# A nanobody against a surface of opposite charges

How does a binder grip a surface that is positively charged at one end, negatively charged at the other and greasy in between? Charged side chains give up favorable contact with water when they are buried, so each needs a well-placed partner. That was the problem posed by a largely helical site on our target, the cytotoxic translational repressor of a toxin-antitoxin stability system.

The target sequence, possibly one domain of the protein: MNKINWTSKATKQARKLDRPVRVAIVDAVEQLAEMPDCQNVKALTNHLYGYRLRVGNYRVLFDWDGSIKIVEIQEVRKRDERTY

The starting nanobody: QVQLQESGGGLVQAGGSLRLSCAASGSISSTSRRDWDRQAPGKQRELVATIDVLGFGDYADSVKGRFTISRDNAKNTVYLQMNSLKPEDTAVYYCNARVYVRGGGSENYWGQGTQVTVSS

A model of the two together, with the target as the first chain:
Amino acid sequence: MNKINWTSKATKQARKLDRPVRVAIVDAVEQLAEMPDCQNVKALTNHLYGYRLRVGNYRVLFDWDGSIKIVEIQEVRKRDERTY
Amino acid sequence: QVQLQESGGGLVQAGGSLRLSCAASGSISSTSRRDWDRQAPGKQRELVATIDVLGFGDYADSVKGRFTISRDNAKNTVYLQMNSLKPEDTAVYYCNARVYVRGGGSENYWGQGTQVTVSS
Repeated sequence: MNKINWTSKATKQARKLDRPVRVAIVDAVEQLAEMPDCQNVKALTNHLYGYRLRVGNYRVLFDWDGSIKIVEIQEVRKRDERTY
Repeated sequence: QVQLQESGGGLVQAGGSLRLSCAASGSISSTSRRDWDRQAPGKQRELVATIDVLGFGDYADSVKGRFTISRDNAKNTVYLQMNSLKPEDTAVYYCNARVYVRGGGSENYWGQGTQVTVSS
């Protein structure tokens, strides 16, 4: 299974969230250890990050390197119509 | 396999301070909720403090305001700063790593413990 690393940026973004949302995001991110066999994940093209995990009204932007089995959590942002 | 090693225990007078450390080696998977438990002679093991991957800590009522849990993810190490120690804090202190397992479950890994003795 993949190792999950949180960047400082993503950690700070998640720490600002209300507890129910923050807990839901942490729980959902844990499941990324099973990449590529994950639900709610979309590969992104022409984007700074490789993937997006959807959690309610939020999305988690991350990179996954299957050769070294690392998931790097890059950003946690509230979803809007322009940030798909 | 995850291996945990506690350090920093010892003998201290009441009112004193100690800082416990728990280094984890091996592969710590996607989540590493980390806990400190303690067990005094003749008593059941009890949760002292817990910290999530984001650094949010929670504490047993008996230690709130005196103990602080923290973590250094780069070193895979969790700390327990224990201030204003009391004789009732005398116990073996154990650290934990809660690790995600395939299929959505979790598995707990425990260190061998470090003795803290608080004399009056």

All the structures and outcomes here were computed, and none was tested by experiment. Numbering runs sequentially along each chain, without an antibody scheme.

At the start, the binder's CDR2 loop lay against the target's Trp6, Val26, Arg15 and Arg22, while CDR3 met Met1 and the stretch from Glu30 to Glu34. A script chose the swaps, making each variant from the incumbent, the best design up to that point.

## 1. Position 101

We began with valine 101 to phenylalanine in CDR3, and the predicted verdict was a large impairment. The binder's Val101 had only grazed the target's Met1, and with the ring in its place no reliable complex emerged. The bulk may have disturbed the loop. The starting design stayed.

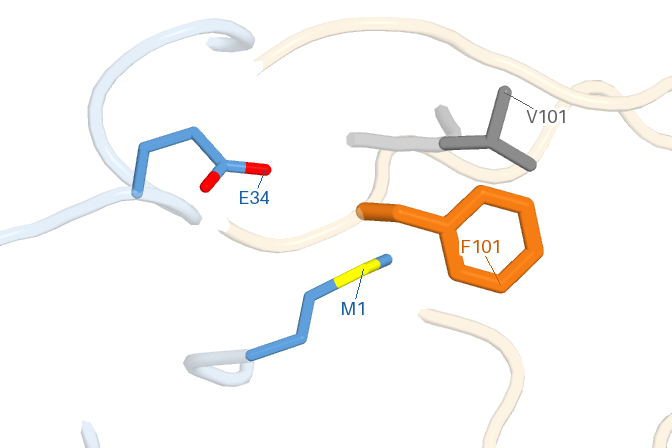
Valine 101 to phenylalanine near the target's Met1 and Glu34, with the old side chain gray, the new one orange and target residues blue. In every panel, a dashed line is a polar contact in that particular model; the discussion ignores those that don't recur across predictions.

## 2. Position 104

Applied to the same loop, glycine 104 to phenylalanine was predicted to be highly detrimental. The binder's Gly104 had brushed the target's Glu34, whereas the variant found no convincing placement. Glycine allows backbone angles that other residues resist, and the loop perhaps relied on that. We kept the incumbent.

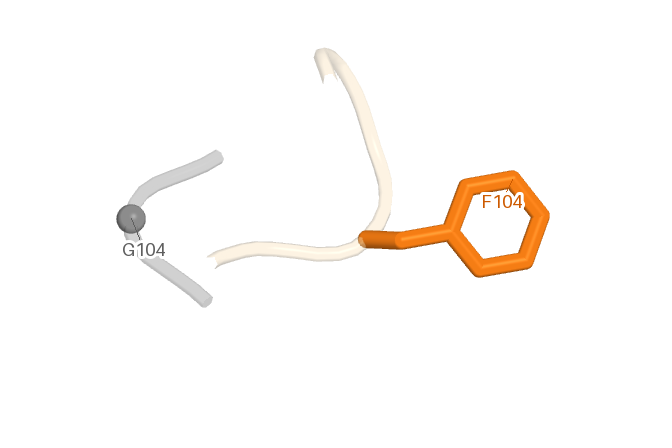
Glycine 104 to phenylalanine, laid onto the earlier pose, with no target residue close enough to be drawn.

## 3. Positions 100 and 101

As far as predicted binding went, tyrosine 100 to arginine with valine 101 to isoleucine was detrimental, and both were dropped. The binder's Tyr100 had covered the target's Met1, Glu30, Gln31, Ala33 and Glu34, hydrogen-bonding to Glu34. Arginine kept much of that footprint, formed a salt bridge with Glu34 and bonded to Glu30's backbone, while Ile101 stayed peripheral. Charge pairing may not have repaid the loss of the ring, though either swap could have been responsible.

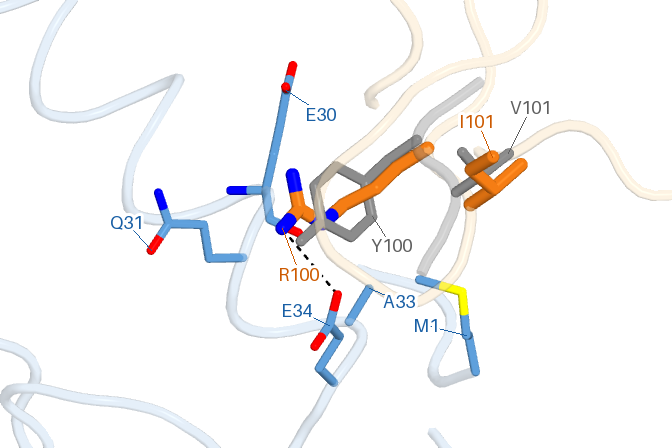
Tyrosine 100 to arginine and valine 101 to isoleucine, with the target's Met1, Glu30, Gln31, Ala33 and Glu34.

## 4. Position 53

The effect of valine 53 to aspartate in CDR2 was a sharp reduction in predicted engagement, so the incumbent stood. The binder's Val53 had rested on the target's Trp6 and Val26, and the aspartate variant could not be placed with confidence. Pressing a carboxylate against nonpolar groups probably cost it water without supplying a partner.

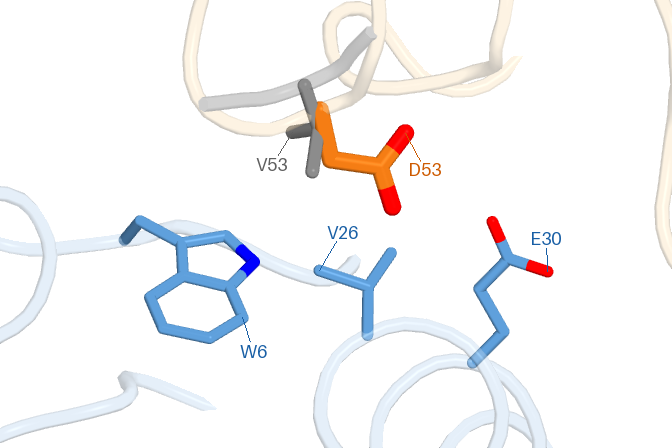
Valine 53 to aspartate beside the target's Trp6, Val26 and Glu30.

## 5. Positions 56 and 106

Under phenylalanine 56 to isoleucine and serine 106 to phenylalanine, predicted affinity moved upward, and this variant became the incumbent. In CDR2, Ile56 kept the old ring's contact with the target's Arg15 and Arg22. In CDR3, Phe106 lay against the target's Asp27 and Glu30, where serine had made no lasting contact.

Elsewhere, the binder's Arg98 gained a salt bridge to Asp27, Asp58 met Arg19, and Gly104's backbone bonded to Glu34, while Leu54 drew away from Thr11, Ala14 and Arg22. The added surface at 106 was a plausible contributor, but neither swap was tried alone.

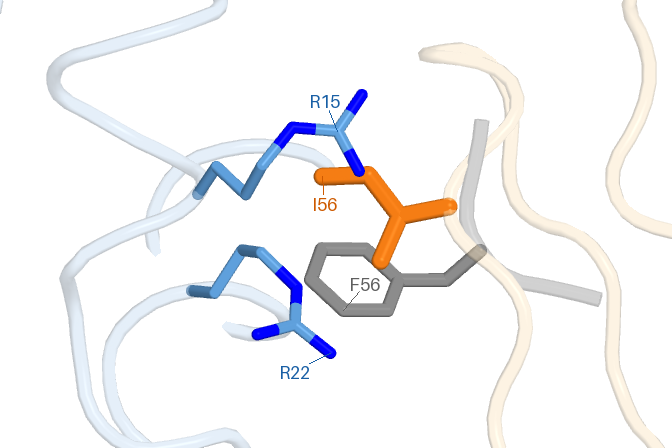
Phenylalanine 56 to isoleucine against the target's Arg15 and Arg22.

## 6. Positions 50 and 56

Following threonine 50 to aspartate and isoleucine 56 to glutamate, the complex showed severely impaired predicted binding, and neither swap was kept. The binder's Thr50 had skimmed the target's Arg19, and Asp50 now formed a salt bridge with it. Glu56 paired with Arg15 while still touching Arg22. These contacts did not explain the decline. One possibility was that too many acids crowded CDR2, which already held Asp52 and Asp58.

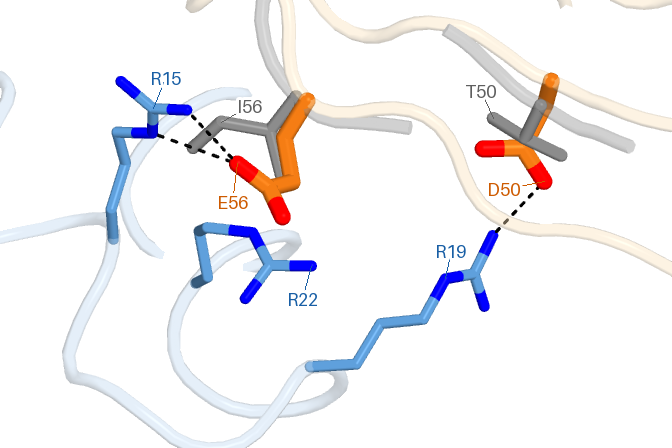
Isoleucine 56 to glutamate and threonine 50 to aspartate, facing the target's Arg15, Arg19 and Arg22.

## 7. Positions 31 and 100

For threonine 31 to isoleucine with tyrosine 100 to leucine, the prediction was an impairment, leaving the incumbent in place. In this background, neither residue at CDR1 position 31 touched the target consistently. Leu100 retained only the target's Met1, giving up Glu30, Gln31 and the hydrogen bond to Glu34. The binder's Phe106 also lost its contacts, and new bonds from Ser32 and Arg98 to Glu30 apparently failed to compensate.

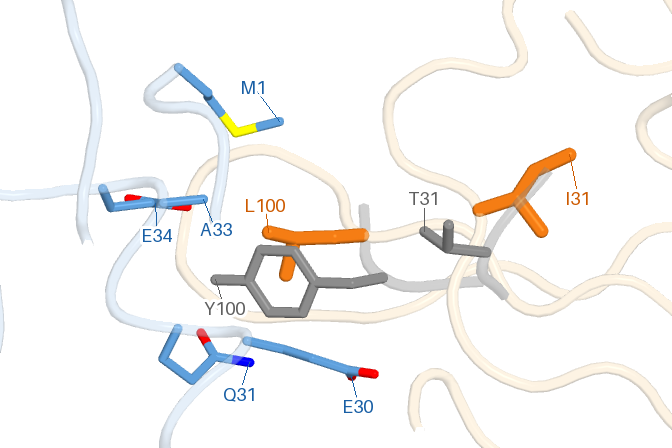
Tyrosine 100 to leucine and threonine 31 to isoleucine, with the target's Met1, Glu30, Gln31 and Glu34.

## 8. Position 102

Applied to CDR3, arginine 102 to proline was predicted to be neutral and was not adopted. The binder's Arg102 had lightly touched the target's Met1 and Glu34. Proline settled against Met1, while Tyr100 lost that contact and Gly104 lost its backbone bond to Glu34. The charge at 102 therefore seemed dispensable.

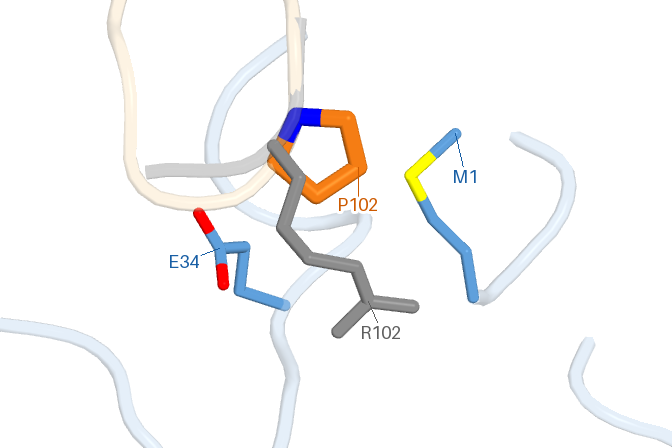
Arginine 102 to proline near the target's Met1 and Glu34.

## 9. Positions 52 and 103

For predicted binding, aspartate 52 to tyrosine with glycine 103 to leucine was very damaging, and the incumbent remained. The binder's Asp52 in CDR2 had formed a salt bridge with the target's Arg22, and Gly103's backbone in CDR3 had bonded to Glu34. No credible complex survived. Losing the charge was a reasonable suspect, but both loops had changed.

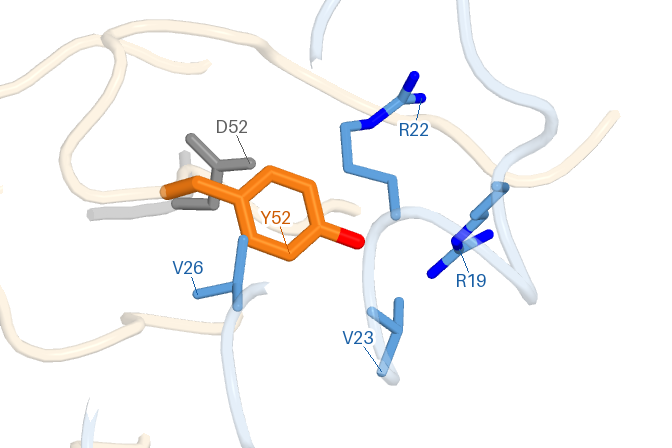
Aspartate 52 to tyrosine among the target's Arg19, Arg22, Val23 and Val26.

## 10. Position 103

With glycine 103 to histidine, predicted engagement was comparable to that of the incumbent, which we retained. The binder's His103 preserved the hydrogen bond to the target's Glu34, understandably, since that bond came from the backbone. Contacts elsewhere shifted in both directions. This position evidently had room for at least one large side chain.

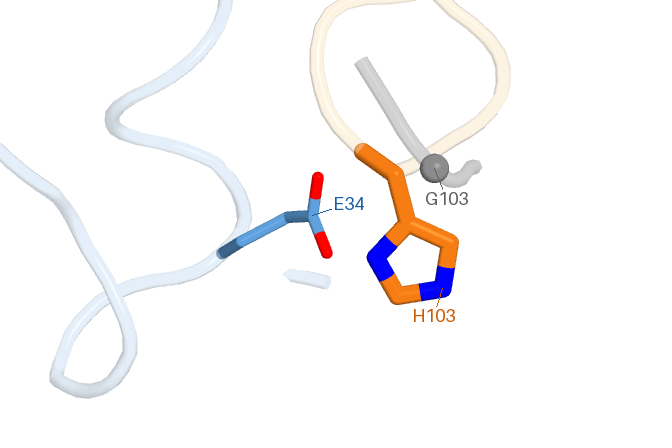
Glycine 103 to histidine beside the target's Glu34.

## 11. Positions 53 and 58

Under valine 53 to methionine and aspartate 58 to tyrosine, predicted affinity fell, and the pair was discarded. The binder's Met53 extended beyond the target's Val26 to Trp6 and Glu30. Tyr58 still touched Arg19 and hydrogen-bonded to Arg22, but the aspartate's salt bridges to those arginines were gone. That loss may have outweighed the wider packing, although the swaps were not separated.

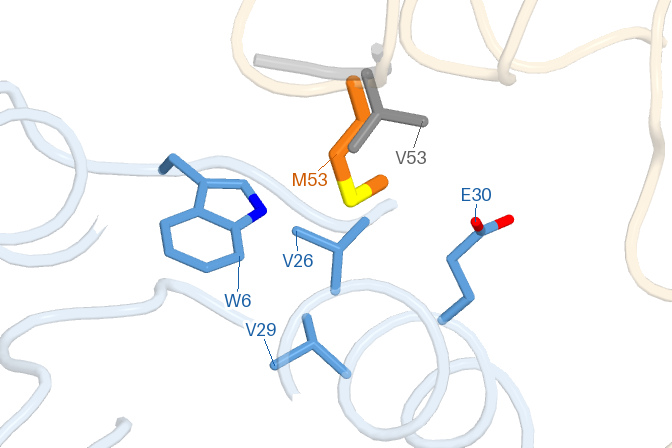
Valine 53 to methionine with the target's Trp6, Val26, Val29 and Glu30.

## 12. Positions 54 and 100

After leucine 54 to valine and tyrosine 100 to glycine, modelled binding was greatly impaired, so the incumbent held. The binder's Leu54 had nestled against the target's Trp6 and Val26, and Tyr100 had spanned Met1 to Glu34. Trimming both left no dependable binding geometry, presumably because too much contact surface had gone.

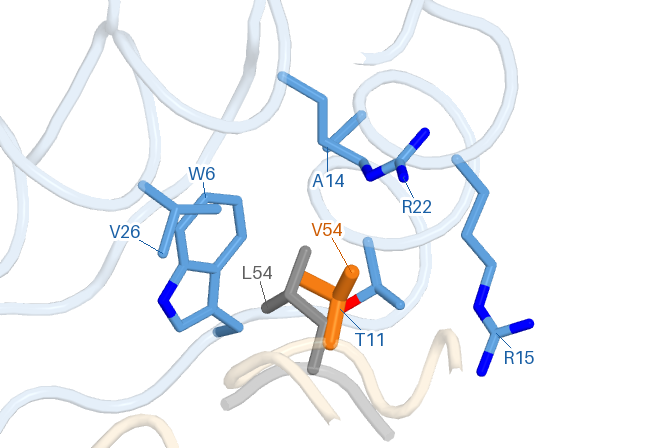
Leucine 54 to valine with the target's Trp6, Arg15, Arg22 and Val26.

## 13. Positions 33 and 53

Arginine 33 to serine with valine 53 to isoleucine came out as a probable impairment and went no further. The binder's Arg33 in CDR1 had sat near the like charge of the target's Arg19, and serine removed it without making a stable contact. Ile53 only skimmed Trp6 and Val26, where valine had sat firmly on Val26, and Tyr100 lost Glu30. Any relief from repulsion seemed to be outweighed, perhaps by poorer fit.

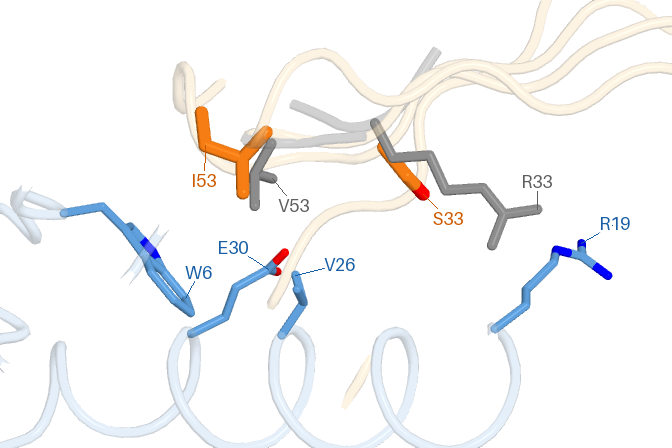
Valine 53 to isoleucine and arginine 33 to serine, with the target's Trp6, Arg19, Val26 and Glu30.

## 14. Position 100

Applied alone, tyrosine 100 to leucine was predicted to be detrimental, and tyrosine stayed. Leucine touched the target's Met1 and Gln31 but lost Glu30 and, lacking a hydroxyl, could not bond to Glu34. The binder's Phe106 left Asp27, though Arg98 gained Glu30. So this swap could lower predicted binding without the change at 31 that had accompanied it earlier.

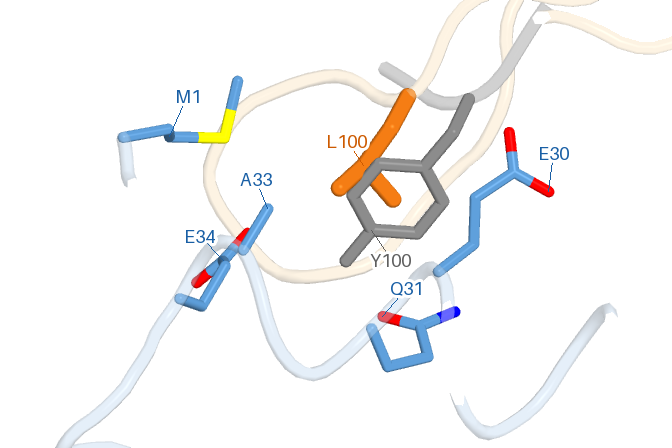
Tyrosine 100 to leucine with the target's Met1, Glu30, Gln31, Ala33 and Glu34.

## 15. Positions 52 and 56

In terms of predicted binding, aspartate 52 to glycine with isoleucine 56 to tyrosine was strongly detrimental, and we set it aside. The binder's Asp52 had paired with the target's Arg22, and Ile56 had leaned on Arg15 and Arg22. The variant yielded no trustworthy arrangement. Since the starting design had accommodated a ring at 56, suspicion fell more on the missing acid, without proof.

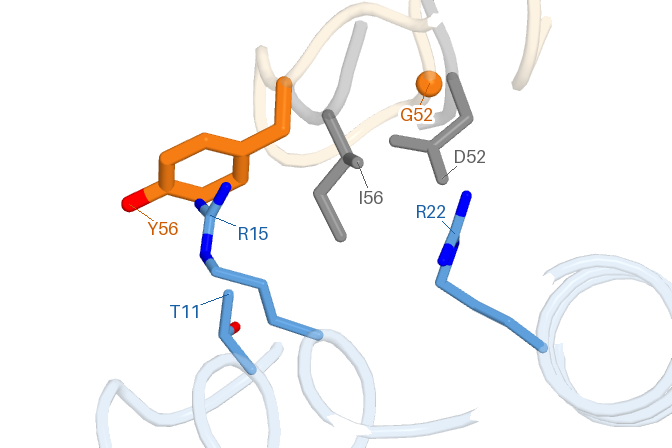
Isoleucine 56 to tyrosine and aspartate 52 to glycine, laid onto the earlier pose with the target's Thr11, Arg15 and Arg22.

## 16. Position 52

The effect of aspartate 52 to glutamate was a large improvement in predicted engagement, and this variant became the incumbent. The binder's aspartate had paired with the target's Arg22, whereas glutamate formed salt bridges with Arg19 as well as Arg22. The charge was unchanged, so the extra methylene probably carried it to a better position between the arginines.

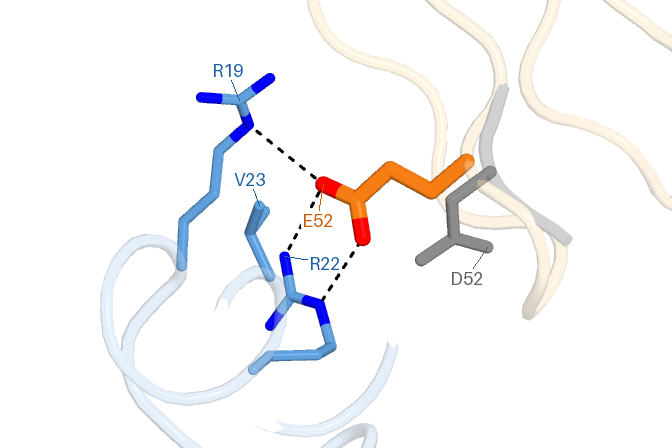
Aspartate 52 to glutamate with the target's Arg19, Arg22 and Val23.

## 17. Position 100

Under tyrosine 100 to leucine, now alongside the binder's Glu52, predicted affinity moved downward, and the incumbent was kept. Leucine again held the target's Met1 and Gln31 but surrendered Glu30 and Glu34, including the hydrogen bond. The binder's Arg102 also lost Met1. The preference for tyrosine thus carried over to the new background.

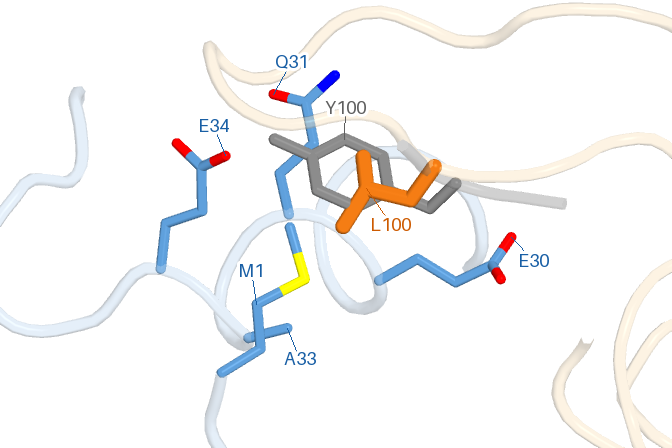
Tyrosine 100 to leucine, shown with the target's Met1, Glu30, Gln31 and Glu34.

## 18. Positions 52 and 106

Following glutamate 52 to tryptophan and phenylalanine 106 to arginine, predicted binding was heavily impaired, and both swaps were rejected. The binder's Glu52 had bridged the target's Arg19 and Arg22, and Phe106 had covered Asp27 and Glu30. Arginine might have seemed a natural partner for those acids, but no well-defined complex appeared, and its effect could not be separated from the tryptophan's.

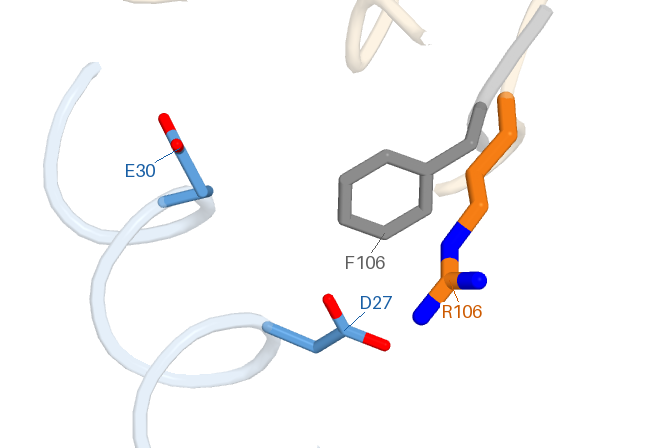
Phenylalanine 106 to arginine, laid onto the earlier pose beside the target's Asp27 and Glu30.

## What this target wanted

The best design overall was variant 16, carrying phenylalanine 56 to isoleucine, serine 106 to phenylalanine and aspartate 52 to glutamate. It was predicted to bind far better than the start, with a confidently modelled interface.

Its sequence: QVQLQESGGGLVQAGGSLRLSCAASGSISSTSRRDWDRQAPGKQRELVATIEVLGIGDYADSVKGRFTISRDNAKNTVYLQMNSLKPEDTAVYYCNARVYVRGGGFENYWGQGTQVTVSS

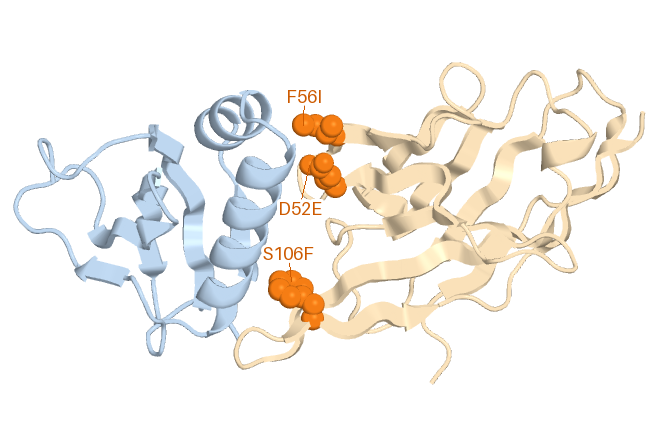
The whole final complex, with the target pale blue, the binder pale orange and the side chains that differ from the start as orange spheres.

At the target's basic end, the predictions favored well-placed acids: the binder's Glu52 reaching Arg19 and Arg22, supported by Asp58 at Arg19, with nonpolar Ile56 along Arg15 and Arg22. In the middle, they favored the binder's Val53 and Leu54 over the target's Val26 and Trp6, with Leu54's backbone bonding to Arg15.

At the acidic end, they favored tyrosine at binder position 100, offering both a broad ring and a hydrogen bond to the target's Glu34. Beside it, the binder's Phe106 covered Asp27 and Glu30, and Arg98 paired with Asp27. Positions 102 and 103 each tolerated a very different residue.

The predictions argued against aspartate at 53, leucine at 100 and phenylalanine at 101 or 104. Less directly, through paired swaps, they warned against removing the acid at 52 or 58, or adding acids at 50 and 56 together. Opposite charge alone was not enough, and the clearest predicted gain came from keeping a charge and extending its reach.